Side Chains at a Helical Interface: A Minibinder for D-Arabinose 5-Phosphate Isomerase

The target is D-arabinose 5-phosphate isomerase from Enterobacteriaceae, in a sequence that may cover only one domain of it.

Target sequence: MKKILPAPHPAGALGARLLNKVHHLMRRDDAIPQVALTASVMDAMLELSRTGLGLVAVCDAQQQVQGVFTDGDLRRWLVGGGALTTPVNEAMTTGGTTLQAQSRAIDAKEILMKRKITAAPVVDENGKLTGAINLQDFYQAGII

Starting binder, 64 residues: MDEEARRLVRFLERLIKMVEREKPNFKNPKNADNLLRQLRRLKDDVIEENGLGGGDSRFRRRRR

Every structure and binding effect described here was computed, not measured, and any of them could be wrong.

1. The first step made a single substitution, F11Y, in helix 1 of the binder. F11 lay against the target's M45, L48, S49 and L74. The change is predicted to bind better, and Y11 was carried forward into the working design. The tyrosine kept all four of those contacts and added a hydrogen bond to the target's D71. The likely reason is that a hydroxyl group can meet the acidic D71 while the aromatic ring still covers the nonpolar neighbors.

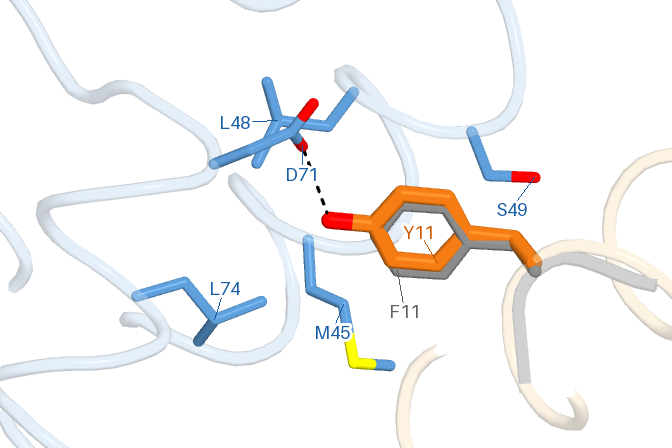
Close-up of F11Y, with the old side chain gray, the new one orange and the target's M45, L48, S49, D71 and L74 blue. Throughout, dashed lines are the polar contacts of just the one model drawn; the text goes by what most predictions agree on, which may be fewer bonds.

2. The next step combined R7K/Y11F/L15Y, all in helix 1. R7 made a hydrogen bond to the backbone of the target's R50, Y11 held the contacts just described, and L15 rested on L74 and L78. Computed binding went down sharply, so the working design kept R7, Y11 and L15. K7 preserved the bond to R50, F11 lost the one to D71, and Y15 stayed on L74 and L78 while gaining a hydrogen bond to the backbone of D71. These contacts do not account for so large a drop, and the three changes cannot be separated.

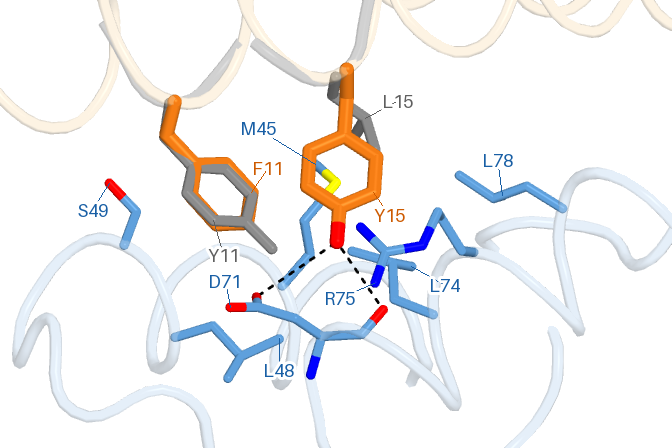
Close-up of Y11F and L15Y with the target's M45, L48, S49, D71, L74, R75 and L78.

3. This step joined E22M/F26V/L42V. E22, in helix 1, touched the target's V79; F26, in the loop after that helix, covered L78 and V79; and L42, in helix 2, lay against the target's M42. The triple change comes out far behind in the prediction, and none of it was kept. The model did not settle on a placement for the variant, so no new contacts can be read. Valine is smaller than either phenylalanine or leucine, which may have left the nonpolar surface less well filled, but the share of each substitution is unknown.

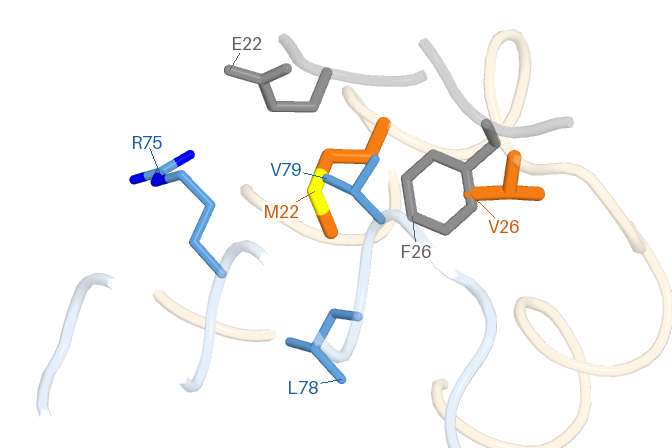
Close-up of E22M and F26V with the target's R75, L78 and V79.

4. Here the substitutions were Y11L/L15G/L39A. Y11 and L15 held their helix 1 contacts with the target, while L39, in helix 2, touched the target's L84 only marginally. The combination is predicted to bind much worse, and the working design was left unchanged. Its placement on the target was too uncertain to interpret contact by contact. All three new side chains are smaller than the old ones, and a loss of buried nonpolar surface is a plausible cause, though not one that can be assigned to a single position.

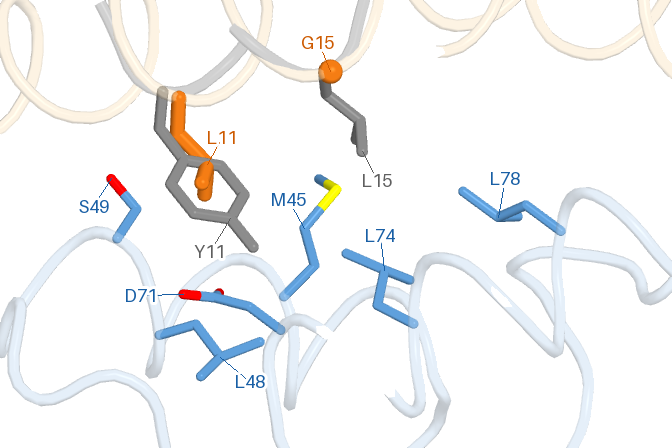
Close-up of Y11L and L15G, with the variant laid onto the earlier design's pose, and the target's M45, L48, S49, D71, L74 and L78.

5. E22M was then made alone. In the working design, E22 rested against the target's V79 near the end of helix 1. The predicted effect is negative, and E22 was retained. M22 met V79 only in passing. Methionine also lacks glutamate's negative charge, which may matter with the target's positively charged R75 close by.

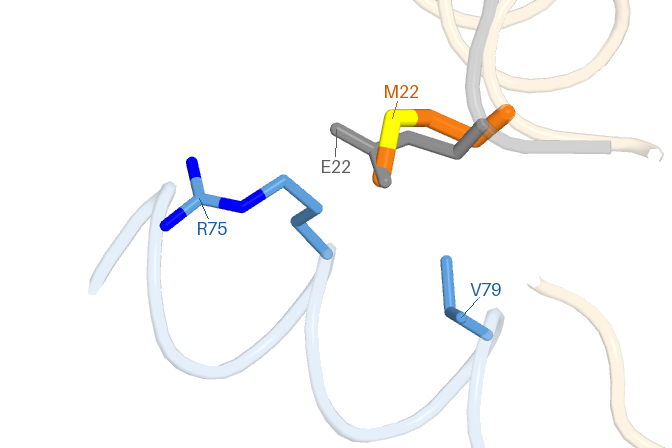
Close-up of E22M with the target's R75 and V79.

6. F26K, also a single change, replaced the loop phenylalanine that covered the target's L78 and V79. It is predicted to destabilize the complex strongly, and F26 stayed. No dependable placement emerged for the lysine variant. With nothing else altered, the loss belongs to this position: a charged, flexible chain is probably a poor substitute for an aromatic ring beside two nonpolar residues.

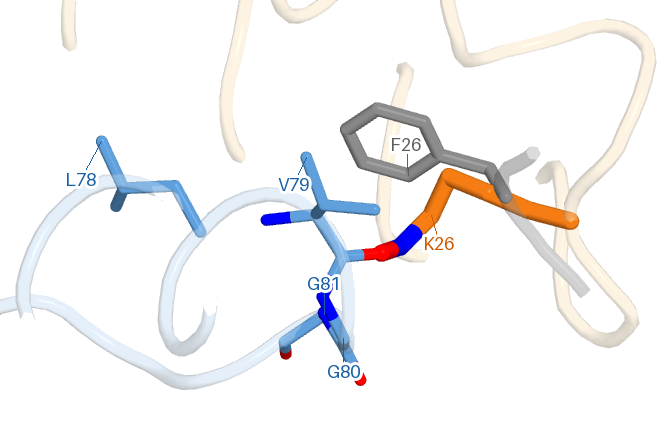
Close-up of F26K with the target's L78, V79, G80 and G81.

7. This step brought together L39F/L42M/G55D. L39 made only slight contact with the target's L84, L42 lay against the target's M42, and G55, in helix 3, had no steady contact with the target. The set is predicted to bind far better, and all three substitutions entered the working design. F39 reached the target's M45, L78 and L84; the binder's M42 still met the target's M42; and D55 remained without steady contact. E22 also gained contact with R75, while L12 lost M45 and L15 lost L78. The larger aromatic side chain at 39 is the most visible new contact, but the gain cannot be credited to it alone.

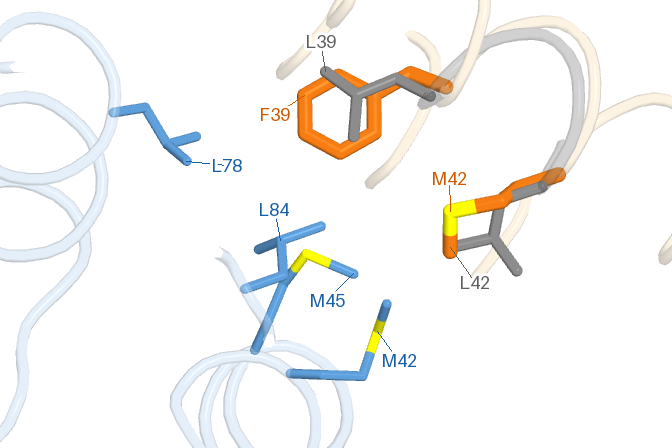
Close-up of L39F and L42M with the target's M42, M45, L78 and L84.

8. The substitutions E4I/L8A/F26Y came next. E4, near the start of helix 1, lay against the target's R50; L8 covered L46 and its backbone made a hydrogen bond to S49; F26 rested on L78 and V79. Computed binding fell steeply, and the working design stood. The model gave no reliable placement, so the contacts cannot explain the result. The changes removed a negative charge near R50, shortened a nonpolar side chain and added a polar group at 26; any of these could have contributed.

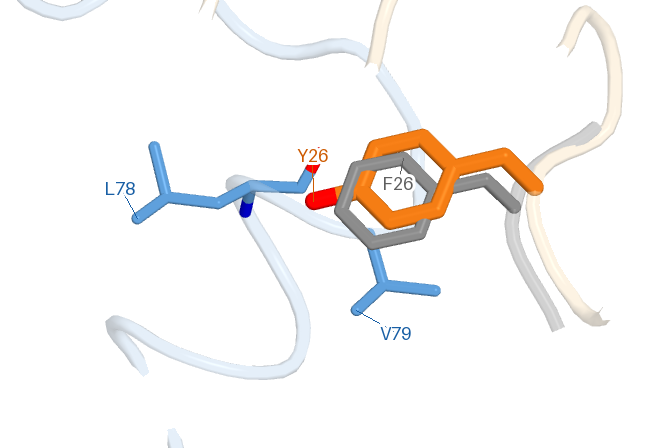
Close-up of F26Y with the target's L78 and V79.

9. K43R exchanged one positively charged residue for another in helix 2, at a position with no steady contact with the target. The prediction shows essentially no change, and K43 was kept. R43 also found no steady partner, which fits a side chain that lies outside the interface and keeps its charge.

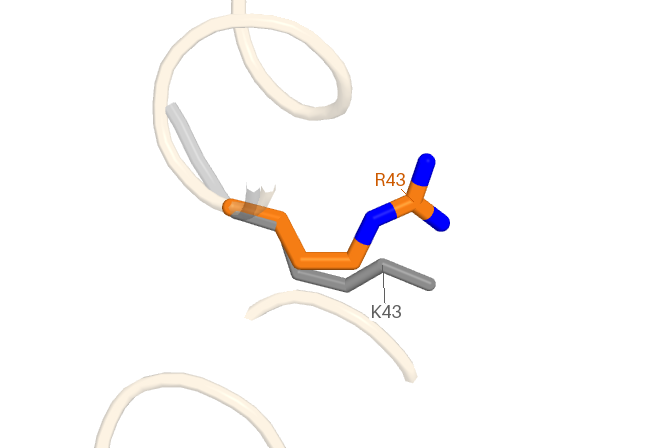
Close-up of K43R, where no target residue is close enough to be drawn.

10. Y11F/L36I/Q38E touched helices 1 and 2. Y11 now lay against the target's L48, S49, D71 and L74 and kept its hydrogen bond to D71; L36 had no steady contact; Q38 grazed the target's M42 and L84. Predicted binding was about level with the working design, which was not replaced. F11 gave up the bond to D71 but rested on M45, L48, S49 and L74, and positions 36 and 38 behaved as before. Recovered nonpolar contact may have offset the lost bond, though one of the other changes could have hidden an effect.

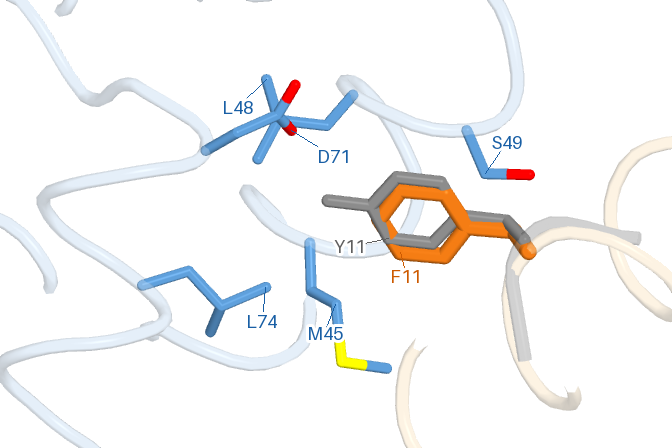
Close-up of Y11F with the target's M45, L48, S49, D71 and L74.

11. E4K reversed the charge of the residue resting on the target's R50. Computed binding hardly moved, and E4 was retained. K4 kept only a glancing contact with R50. Two positive charges would not be expected to attract, so the near-level result suggests that this contact adds little to the predicted binding.

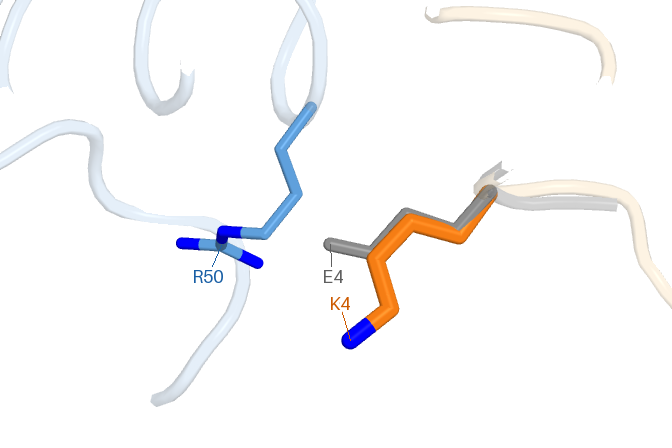
Close-up of E4K with the target's R50.

12. R14E, in helix 1, replaced an arginine that formed a salt bridge with the target's D71. The variant is predicted to bind about as well as the working design, where R14 remained. E14 had no steady contact with the target. Losing an ion pair would ordinarily suggest a penalty, and the contacts do not show why none was predicted.

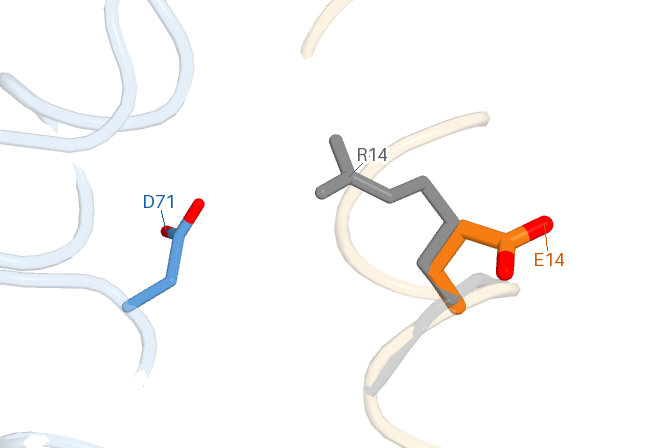
Close-up of R14E with the target's D71.

13. E22M was tried again, now in the presence of F39, M42 and D55. E22 touched both R75 and V79 of the target in this setting. The variant comes out behind in the prediction, and E22 was kept once more. M22 held V79 but lost R75. A neutral side chain cannot offer the negative charge that probably suits R75.

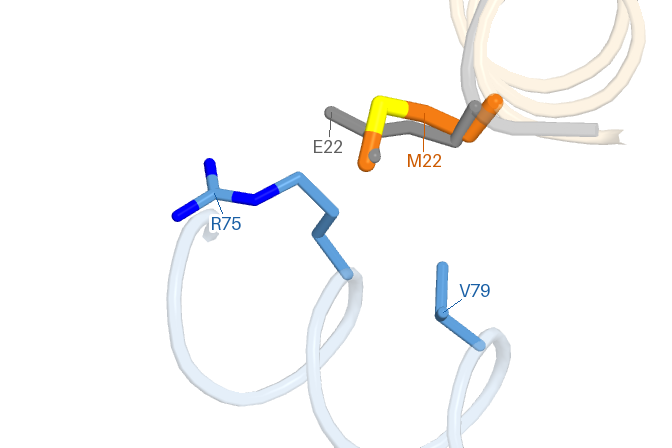
Close-up of E22M with the target's R75 and V79.

14. F39I altered the helix 2 phenylalanine that met the target's M45, L78 and L84. It is predicted to bind worse, and F39 stayed in place. I39 had no steady contact with the target. L12 gained M45 and L15 gained L78, but L15 lost M45 and the L8 backbone bond to S49 disappeared. The likeliest reason is that isoleucine, smaller and not aromatic, could not replace the ring's reach.

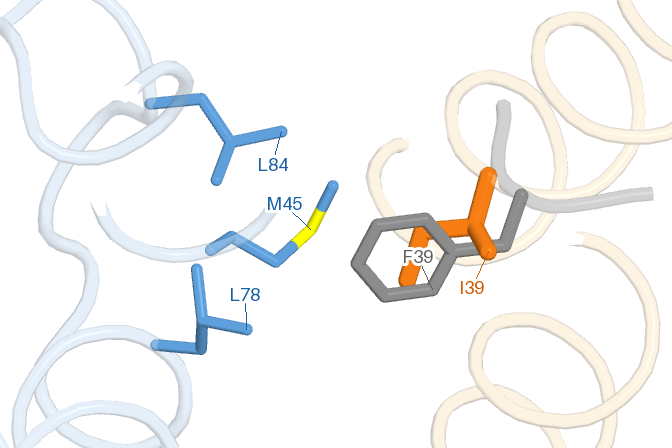
Close-up of F39I with the target's M45, L78 and L84.

15. F59L changed a helix 3 residue with no steady contact with the target. The predicted effect is close to nil, and F59 was retained. L59 was equally remote, although R7 regained a hydrogen bond to the backbone of R50. A swap of one nonpolar residue for another away from the interface would be expected to matter little.

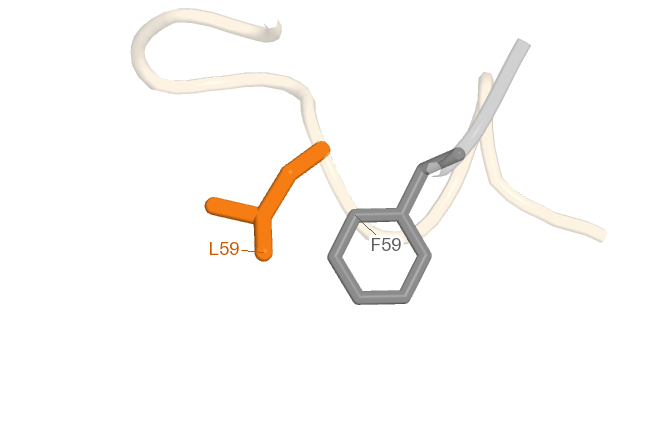
Close-up of F59L, with the old binder laid onto the new pose and no target residue close enough to be drawn.

16. L12M/F26A/L35R spanned helix 1, the loop and helix 2. L12 made marginal contact with the target's M45, F26 covered L78 and V79, and L35 lay against L78. The combination is predicted to destabilize the complex severely, and it was not adopted. M12 behaved like L12, and R35 kept L78 while adding a hydrogen bond to the backbone of G82. A26, however, had no steady contact; its small side chain may explain part of the loss, but the step does not isolate it.

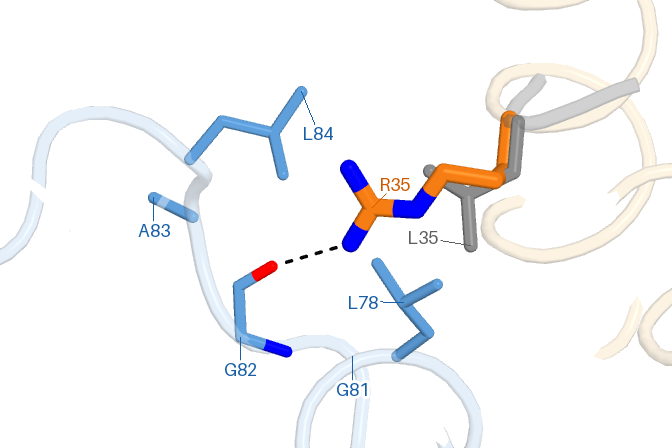
Close-up of L35R with the target's L78, G81, G82, A83 and L84.

17. The substitutions F26Y/N31P/F39I followed. F26 and F39 held the nonpolar contacts already described, and N31, in helix 2, brushed the target's G81. Computed binding dropped heavily, and the working design was unchanged. No trustworthy placement was available to show new contacts. I39 had lowered predicted binding on its own, so it may account for part of the fall; the shares of Y26 and P31 remain unknown.

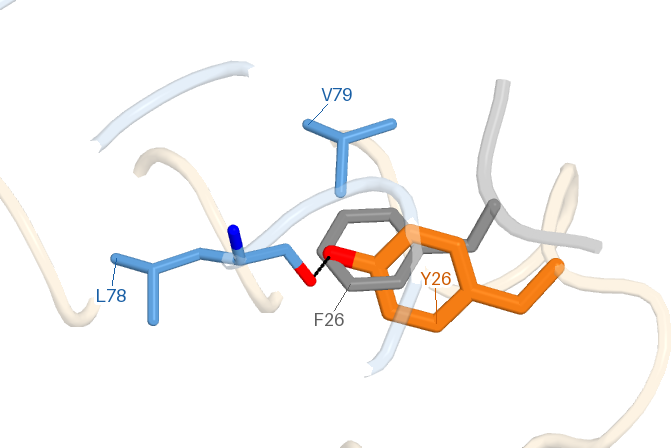
Close-up of F26Y with the target's L78 and V79.

18. R14K/E22D/F26W changed a residue paired with D71, one touching R75 and V79, and the loop phenylalanine on L78 and V79. The triple variant is predicted to bind much worse, so R14, E22 and F26 were kept. K14 made little contact with D71, D22 formed a salt bridge with R75 but lost V79, and W26 still covered L78 and V79. Contacts this well preserved do not explain the size of the drop, and no one substitution can be blamed.

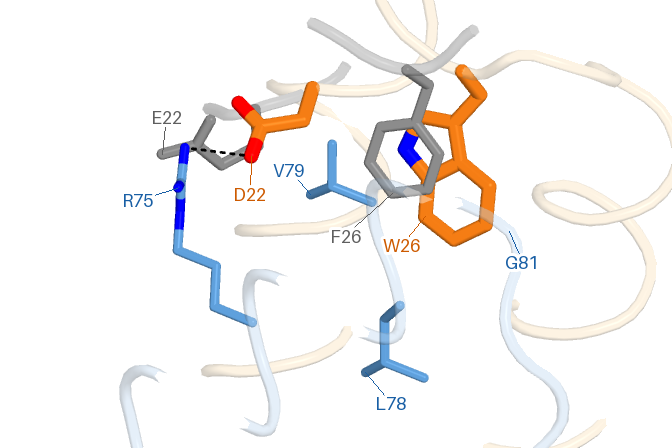
Close-up of E22D and F26W with the target's R75, L78, V79 and G81.

The best design overall was the one reached in step 7, which carries F11Y/L39F/L42M/G55D and is predicted to bind far better than the starting binder.

Final binder: MDEEARRLVRYLERLIKMVEREKPNFKNPKNADNLLRQFRRMKDDVIEENGLGGDDSRFRRRRR

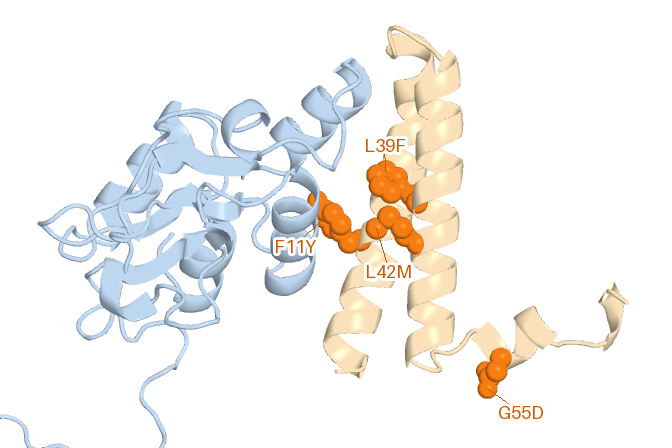
The whole final complex, with the target pale blue, the binder pale orange and the side chains that differ from the start shown as orange spheres.

What this target wants, as far as the predictions go, is a mostly nonpolar binder surface with a few well-placed polar groups. Position 26 calls for phenylalanine against the target's L78 and V79. Lysine alone was strongly unfavorable there, and every combination that replaced this ring also did badly, although those losses cannot be pinned on position 26. Position 39 favors phenylalanine, which spans M45, L78 and L84; isoleucine alone was worse. Methionine at 42 belongs to the best design, but its own contribution was never separated.

In helix 1, position 11 favors an aromatic residue. Tyrosine beat phenylalanine in the starting design, yet returning to phenylalanine later, alongside two other changes, cost nothing clear. Position 22 favors glutamate near R75 and V79, since methionine was worse both times it was tested alone. Leucines at 8, 15 and 35 supply nonpolar contact, and they are best kept, though their replacements were tried only in combinations.

The charged contacts at 4 and 14 look less demanding, as reversing either charge alone changed little. Positions 43 and 59, away from the interface, tolerated similar residues. The predictions therefore favor protecting the rings at 26 and 39 and the glutamate at 22, and avoiding a charged side chain at 26 or a smaller, nonaromatic one at 39.